The target is an ArnR1-like winged helix-turn-helix domain-containing protein.

Target sequence: MGDRREKLEIIKDILEAIRAKGGTIKPTHLLYKSNLSHDSMKRYVSELMEKGMVEEQEQKRSKKYIITDQGLKFLTQYQQIREFTDSFGF

Starting minibinder: QSEEEMLAEYGIDLLSPEDVSNLRLMYSILEDEMANANADPNADADADADADADAGAVSPETRRLRRTVKPALSLAEELQERRRAAQ

A model of the two together, with the target as the first chain:
Amino acid sequence: MGDRREKLEIIKDILEAIRAKGGTIKPTHLLYKSNLSHDSMKRYVSELMEKGMVEEQEQKRSKKYIITDQGLKFLTQYQQIREFTDSFGF
Amino acid sequence: QSEEEMLAEYGIDLLSPEDVSNLRLMYSILEDEMANANADPNADADADADADADAGAVSPETRRLRRTVKPALSLAEELQERRRAAQ
């Protein structure tokens, strides 16, 4: 199934999926929740880590992605901007 | 509704430094999406692509978000700089 979402929506969905799991998620679960190909998910997550919104934790051969405080605030601000834009019809 | 009135309702003067940093990140993501759409093989390379060229690559919603975020970021960065200077 092709991804019809644009980049900002995909990033929002990734961060929301991590937040919904309590702030930490397994990569295989994120792959399922994000509805992305494996390569695409890795690319977006890598960018999110570069931007400081996601961190990677590895323990005993187990890898997890962690949403940062910056990532959580990004989600809140995205919703505010989205609602503002929709309300005023820019 | 002027752009200044809309930005005042958003509360630009109330944004923390972290909020401004996130707004900057959001703008960079939107700019990346716009740049990728222009580099898309389906994008018209003739530069006759006016606003209608965007119909095939970037949604109207994304364009509206960019139009909101750009001036908001510019104002927020100015206010952030003034707060630092007062320290």

All structures and outcomes here are computed predictions, with no experiment to confirm them.

Q: Met26, in the binder's second helix, nestles among target Leu8, Phe74, Gln77, Tyr78 and Ile81. Is M26Y expected to enhance or reduce affinity?

A: It is expected to reduce it sharply. The variant has no reliable modelled placement, possibly because a rigid ring cannot fit where flexible methionine does. The starting design remains the parent, the best design so far.

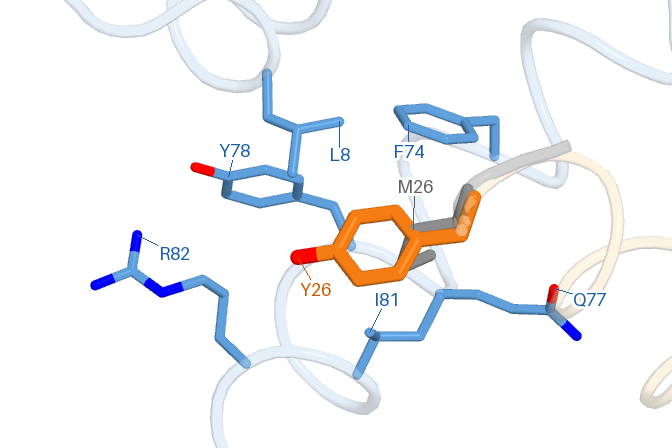
M26Y is shown with the old side chain gray, the new one orange, and target Leu8, Phe74, Gln77, Tyr78, Ile81 and Arg82 blue. Here and below, any dashes link polar atoms that lie close in one sampled model; only those that persist from model to model count as bonds in the text.

Q: Binder Asn22 hydrogen-bonds to the target's Gln70 backbone and touches Phe74. Binder Glu61 forms a salt bridge with target Arg82, while Glu9 and Ser28 graze target Phe88 and Lys51, respectively. Any binding penalty from E9Y+N22D+S28A+E61N?

A: Yes, a large predicted penalty, with no dependable binding arrangement. Placing a charge beside Phe74 or removing the salt bridge could be responsible, but the mutations cannot be judged separately.

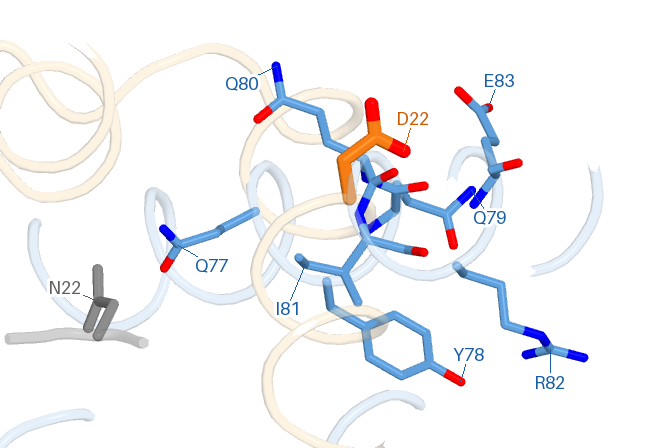
N22D is laid onto the parent's pose, with target residues Gln77 through Glu83.

Q: Glu61 reaches target Arg82 from the binder's third helix. Does E61D bring about stronger binding than the parent's?

A: No; predicted binding is about equal, and the parent stays. Asp61 keeps the salt bridge, suggesting that either acid is long enough. Elsewhere, binder Leu25 gains contact with target Phe74.

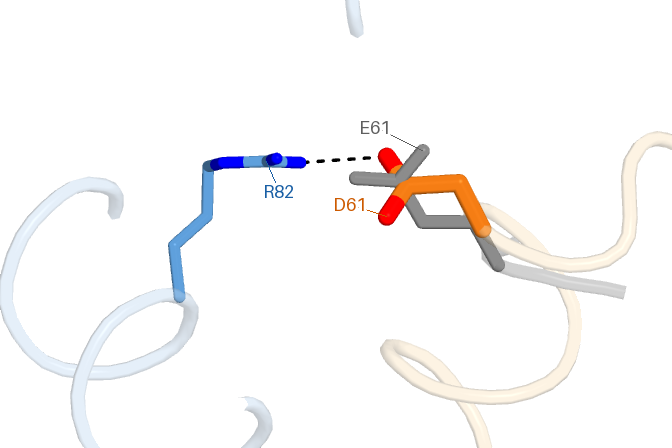
E61D is shown beside target Arg82.

Q: Glu9, in the binder's first helix, only brushes target Phe88. Is E9D expected to raise or lower affinity?

A: It is expected to do neither, and is dropped. Asp9 rests against target Phe84, but a short acid probably gains little from an aromatic neighbour.

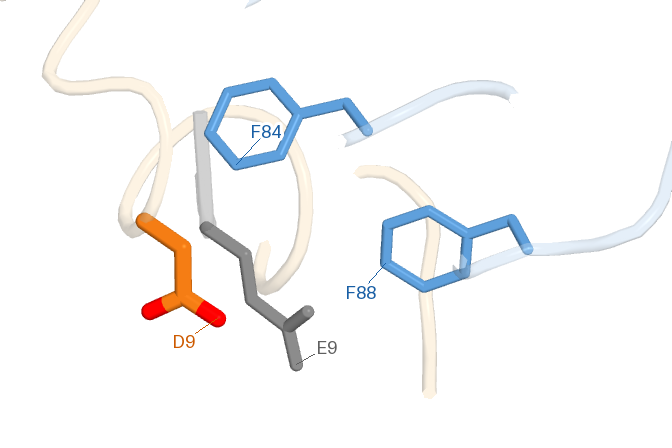
E9D is shown with target Phe84 and Phe88.

Q: Asp19, in the binder's second helix, makes a backbone hydrogen bond to target Gln77. Any binding penalty from D19V?

A: None; it's a large predicted bonus, and this variant becomes the parent. Val19 lies against Gln77. In the first helix, binder Leu7 gains target Phe84, while binder Tyr10 trades target Ile81 for Glu83 and a hydrogen bond to Ser87. Valine is probably cheaper to shield from water than aspartate, and the first helix may also sit better.

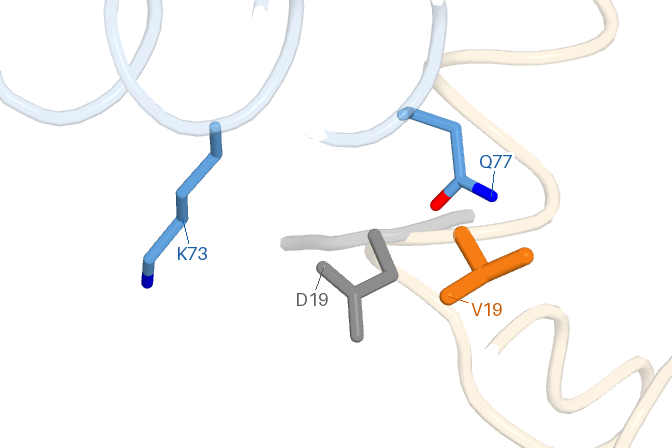
D19V is shown with target Lys73 and Gln77.

Q: Leu25, in the binder's second helix, touches target Lys51, Met53 and Phe74. Does L25M bring about stronger binding?

A: No; modelled binding roughly matches that of the parent, which is kept. Met25 retains only Phe74, hinting that the other contacts contribute little here.

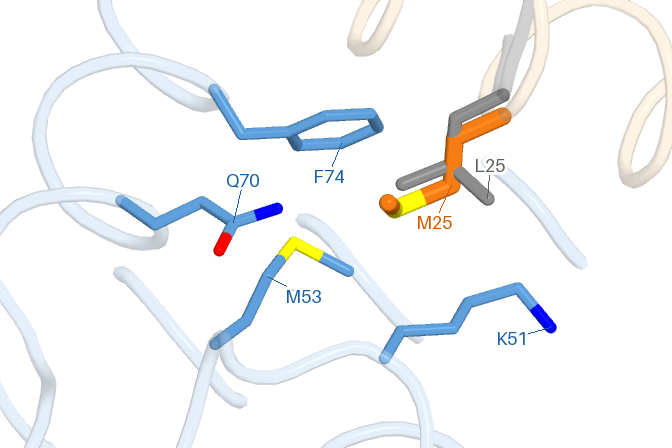
L25M is shown with target Lys51, Met53, Gln70 and Phe74.

Q: Binder Tyr10 touches target Glu83, Phe84 and Phe88 and hydrogen-bonds to Ser87, while binder Asn22 meets target Phe74 and Gln77. In the binder's loop, Ala47 has no lasting contact and Val58 grazes target Glu6. Is Y10F+N22I+A47V+V58S expected to enhance or reduce affinity?

A: It is expected to reduce it greatly. Phe10 touches Phe84 and Ser87 without the hydrogen bond, and Ile22 extends to target Lys73 and Ile81. Binder Leu7, Leu25 and Met26 lose target Phe84, Phe74 and Gln77, respectively, so disturbed packing is a plausible cause. The parent stands.

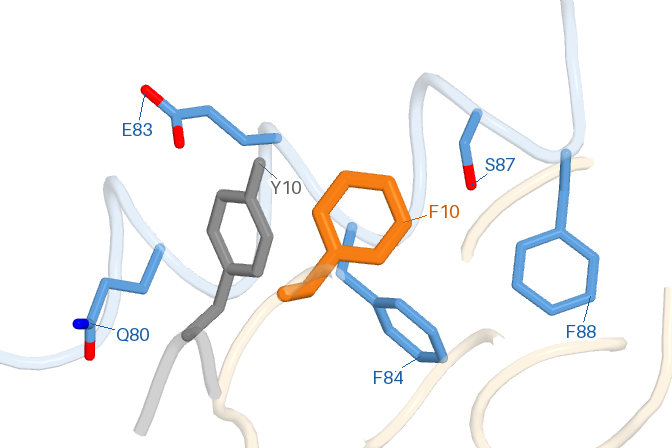
Y10F is shown with target Gln80, Glu83, Phe84, Ser87 and Phe88.

Q: Binder Tyr10 hydrogen-bonds to target Ser87, and binder Leu25 meets target Lys51, Met53 and Phe74. The binder's helical Pro17 and Ala85 have no stable target partners. Any binding penalty from Y10F+P17A+L25I+A85L?

A: None is predicted, and no bonus either, so the parent stays. Phe10 touches target Glu83, Phe84, Ser87 and Phe88, Ile25 keeps Lys51 and Phe74, and binder Glu33 gains a salt bridge to target Arg4. The tyrosine hydroxyl seems dispensable when the ring stays seated.

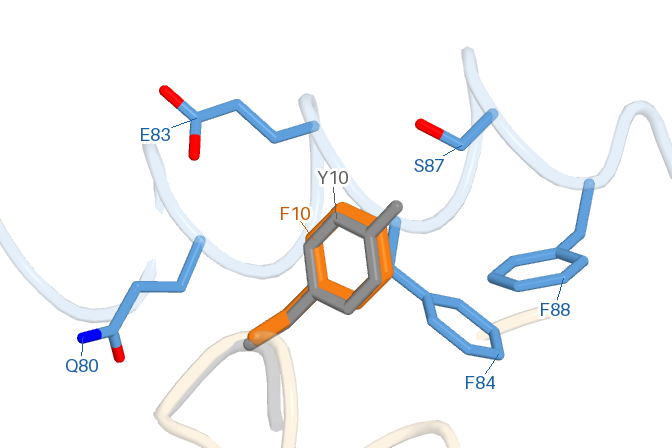
Y10F is shown near target Glu83, Phe84, Ser87 and Phe88.

Q: With binder Leu25 against target Lys51, Met53 and Phe74, does L25I alone bring about stronger binding?

A: No; computed binding is about level, and the parent is unchanged. Ile25 gives up Met53, and binder Asn22 loses target Gln77. This patch appears to accept several similarly sized hydrophobic side chains.

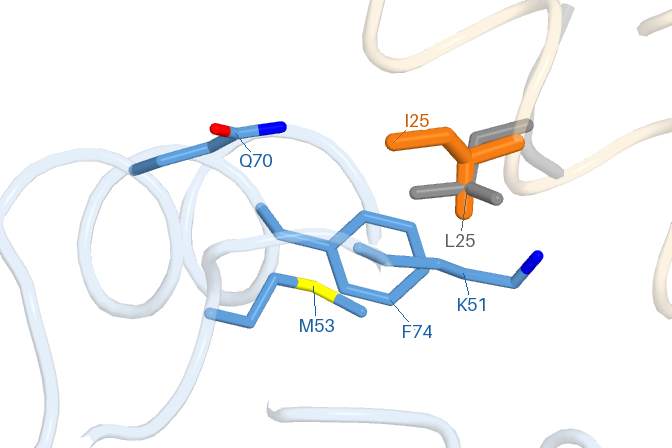
L25I is shown with target Lys51, Met53, Gln70 and Phe74.

Q: Glu33, in the binder's second helix, touches the like-charged target Glu6 and hydrogen-bonds to the backbone of target Lys7. Is E33D expected to enhance or reduce affinity?

A: Neither is expected, so it is set aside. Asp33 adds contact with Lys7 and a hydrogen bond to the target's Leu8 backbone. It remains near Glu6, where repulsion may limit any benefit.

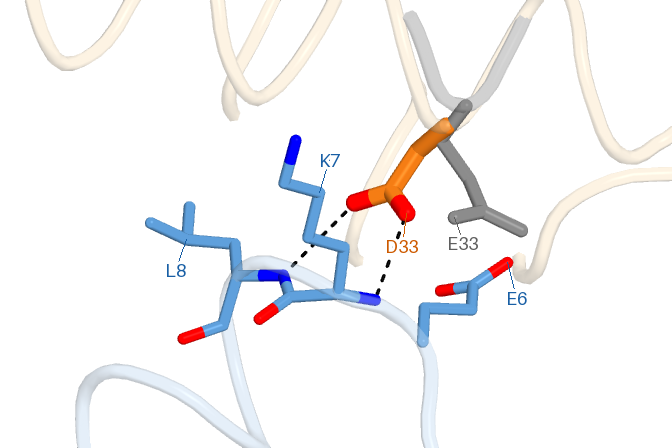
E33D is shown with target Glu6, Lys7 and Leu8.

Q: Binder Asn22 sits against target Phe74 and Gln77. Any binding penalty from N22I alone?

A: Yes, a heavy predicted penalty, and the parent stays. Ile22 adds target Lys73 and Ile81, but the binder shifts. Despite new contacts elsewhere, its Met26 loses target Gln77 and Tyr78, and its Tyr10 loses target Phe88. The branched side chain seemingly gains local packing at the wider interface's expense, which could also explain round seven.

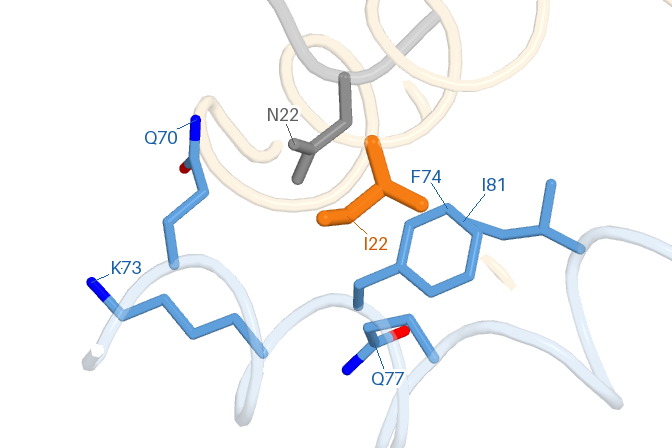
N22I is shown with target Gln70, Lys73, Phe74, Gln77 and Ile81.

Q: Binder Leu7 touches target Phe84, and binder Asp32 forms a salt bridge with target Lys7. In the binder's third helix, Arg64 meets target Phe90, and Leu65 meets target Arg82 and Thr85. Does L7G+D32N+R64E+L65M bring about stronger binding?

A: No, predicted binding weakens greatly, and the set is discarded. The binder moves, leaving Gly7 and Glu64 just skimming target Phe84 and Gly89. Asn32 hydrogen-bonds to target Glu47, and Met65 touches target Glu6, Leu8 and Arg82. Losing the salt bridge and the packing against aromatic rings may both contribute.

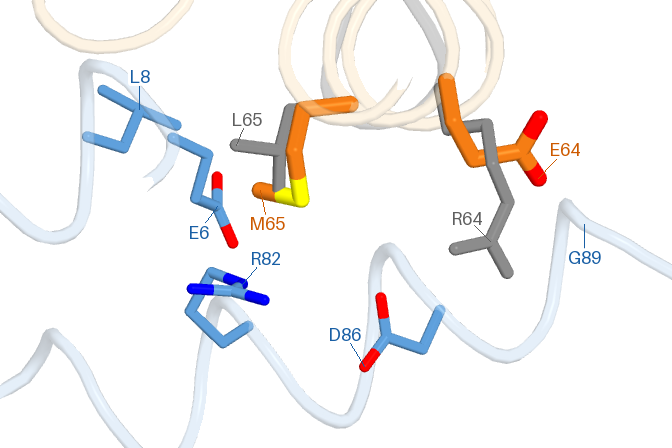
L65M+R64E is shown with the old binder laid onto the new pose, near target Glu6, Leu8, Arg82, Asp86 and Gly89.

Q: Binder Tyr10 lies against target Glu83, Phe84 and Phe88, and binder Leu65 against target Arg82 and Thr85. From the binder's loop, Val58 brushes target Glu6 and Ser59 hydrogen-bonds to it. Is Y10H+V58I+S59D+L65Y expected to raise or lower affinity?

A: It is expected to lower it steeply, and no trustworthy complex emerges. Asp59 might repel Glu6, and Tyr65 might crowd its site, though neither is tested alone. The parent holds.

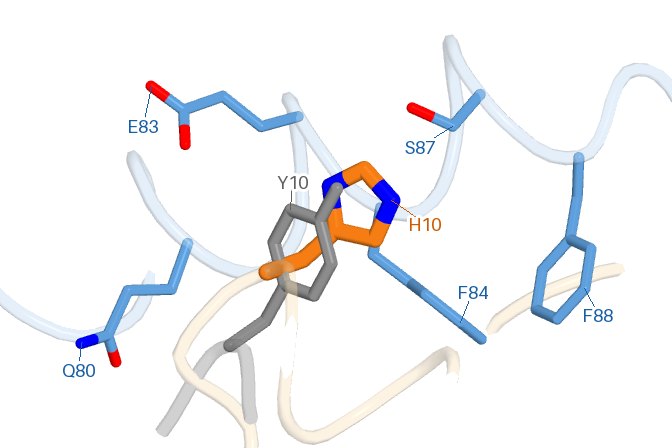
Y10H is shown with target Gln80, Glu83, Phe84, Ser87 and Phe88.

Q: The binder's Leu7 touches target Phe84, its Leu30 touches target Leu8, its Val58 grazes target Glu6, and its Leu65 meets target Arg82 and Thr85. Any binding penalty from L7R+L30S+V58A+L65R?

A: Yes, a severe predicted penalty, so the parent remains. The variant cannot be placed with confidence. Replacing leucines with polar or charged residues probably strips hydrophobic contact from every helix, and Arg65 may repel Arg82.

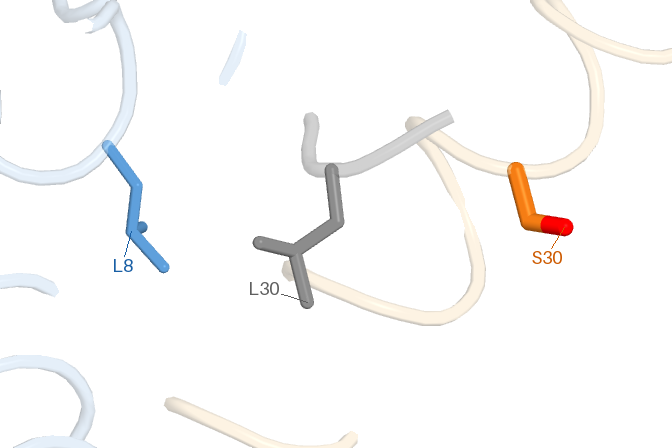
L30S is laid onto the parent's pose beside target Leu8.

Q: Binder Asn22 touches target Phe74 and Gln77. The binder's Ala47 has no steady partner, while its Val58 and Glu61 only skim target Glu6 and Arg82. Does N22I+A47V+V58T+E61N bring about stronger binding?

A: No, modelled binding is much weaker, and the parent is kept. Ile22 trades Gln77 for target Lys73 and Ile81, Asn61 meets Glu6, and neither mutated loop residue engages. The binder shifts and its Tyr10 loses target Phe88, as with N22I alone, making that mutation a likely contributor.

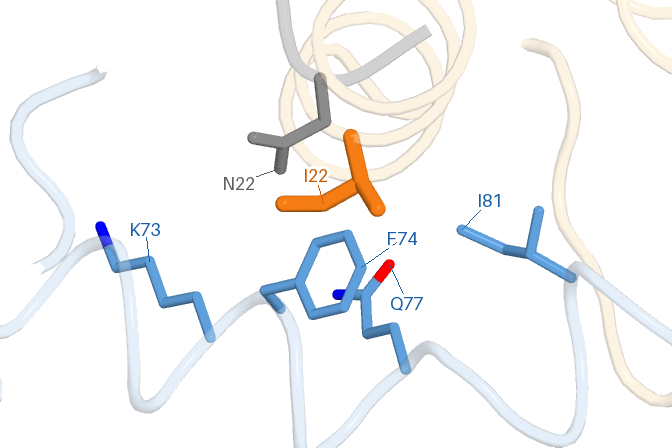
N22I is shown with target Lys73, Phe74, Gln77 and Ile81.

Q: The binder's Leu7 touches target Phe84, its Asn22 meets target Phe74 and Gln77, and its Leu25 meets target Lys51, Met53 and Phe74. Its own Gln80 has no lasting target contact. Is L7F+N22I+L25I+Q80R expected to enhance or reduce affinity?

A: It is expected to enhance it, and this variant becomes the parent. Phe7 and Ile25 keep their predecessors' partners, and Arg80 stays unengaged. Ile22 adds target Lys73 without reaching Ile81, unlike in earlier rounds. The accompanying mutations may let isoleucine fit without unsettling the interface, but the credit belongs to the combination.

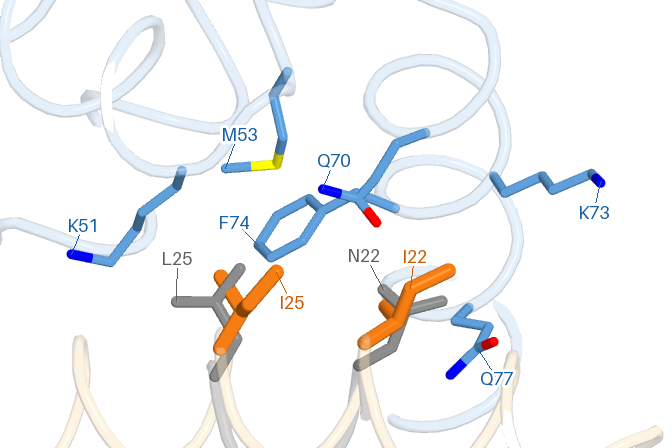
L25I+N22I is shown with target Lys51, Met53, Gln70, Lys73, Phe74 and Gln77.

Q: Binder Ile22 touches target Lys73, Phe74 and Gln77, and binder Leu30 touches target Leu8. Binder Glu61 pairs with target Arg82, and binder Leu65 meets target Arg82 and Thr85. Any binding penalty from I22L+L30M+E61A+L65F?

A: Yes, a large one is predicted, so the parent stays. Leu22 and Met30 keep the same partners, while Ala61 offers Arg82 only a backbone hydrogen bond. Phe65 leaves Thr85 and reaches target Leu8, Tyr78 and Ile81. Binder Thr68 loses its hydrogen bond to Thr85, and binder Val19 loses its packing with Gln77. The bulky ring and missing salt bridge are both possible causes.

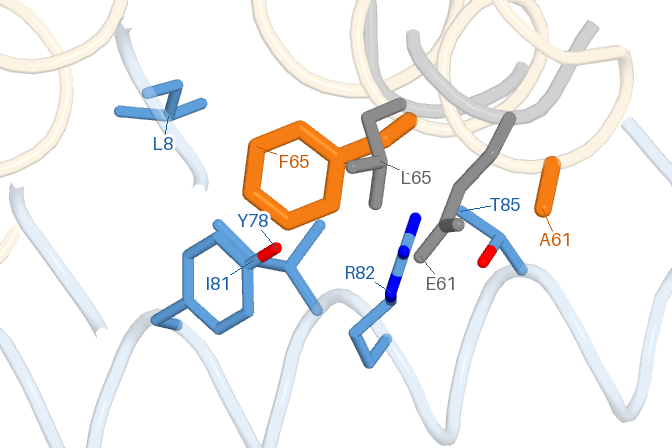
L65F+E61A is shown with target Leu8, Tyr78, Ile81, Arg82 and Thr85.

Q: Binder Glu33 still lies beside target Glu6 and hydrogen-bonds to the target's Lys7 backbone. Does E33D bring about stronger binding in this parent?

A: No; predicted binding again roughly matches, and the mutation is left out. Asp33 adds Lys7 packing and a hydrogen bond to the target's Leu8 backbone, but presumably does nothing to relieve repulsion from Glu6.

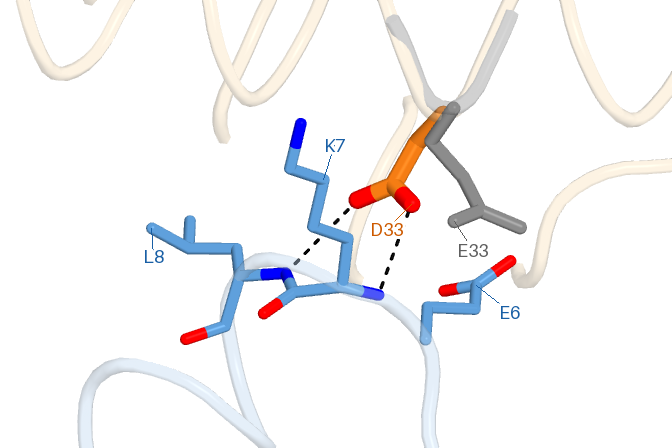
E33D is shown beside target Glu6, Lys7 and Leu8.

Q: Binder Phe7 touches target Phe84, and binder Ile22 meets target Lys73, Phe74 and Gln77. In the binder's third helix, Leu65 meets target Arg82 and Thr85, and Val69 touches target Ile81. Is F7L+I22F+L65V+V69Q expected to enhance or reduce affinity?

A: It is expected to reduce it sharply, leaving the parent in place. No convincing pose is found, so contacts cannot explain the loss. Crowding by Phe22 or poorer hydrophobic packing from Val65 and Gln69 could contribute.

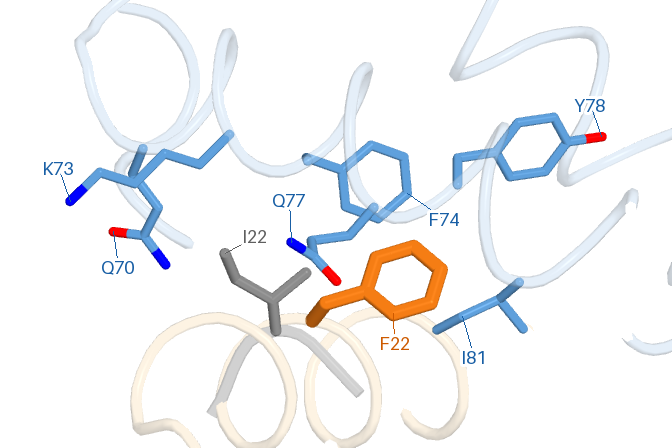
I22F is shown with target Gln70, Lys73, Phe74, Gln77, Tyr78 and Ile81.

Q: Which design comes out best?

A: The one carrying D19V and L7F+N22I+L25I+Q80R. Its interface is confidently modelled, and it is predicted to bind far better than the starting design.

Final sequence: QSEEEMFAEYGIDLLSPEVVSILRIMYSILEDEMANANADPNADADADADADADAGAVSPETRRLRRTVKPALSLAEELRERRRAAQ

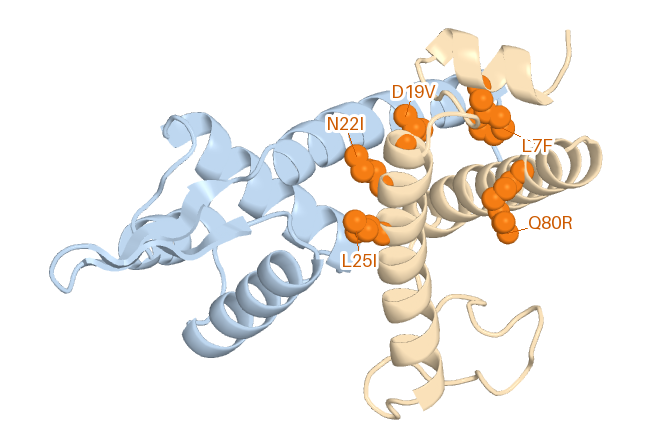
The whole final complex is shown with the target pale blue, the binder pale orange, and side chains that differ from the start as orange spheres.

Q: What does this target want from a binder?

A: The predictions favor a hydrophobic face on the binder's second helix, where Ile22, Leu23, Ile25, Met26, Ile29 and Leu30 cover a surface including target Leu8, Ile11, Phe74, Tyr78 and Ile81. Valine in place of aspartate at binder position 19 gives the clearest gain. Position 25 accepts leucine, isoleucine or methionine, whereas isoleucine at 22 is favored only alongside L7F+L25I+Q80R. On the first helix, leucine or phenylalanine at 7 and tyrosine or phenylalanine at 10 suit the patch around target Phe84 and Phe88.

Around this core, the favored design keeps salt bridges from binder Glu18, Asp32 and Glu61 to target Lys73, Lys7 and Arg82, respectively. Binder Ser59 and Thr62 hydrogen-bond to target Glu6, and binder Thr68 to target Thr85. Shortening the binder's acids at 9, 33 or 61 brings no predicted benefit.

The predictions argue against tyrosine at binder position 26 and against sets that replace interface leucines with glycine or polar residues. They also favor keeping binder Leu65, since every set replacing it fares far worse, although it is never mutated alone.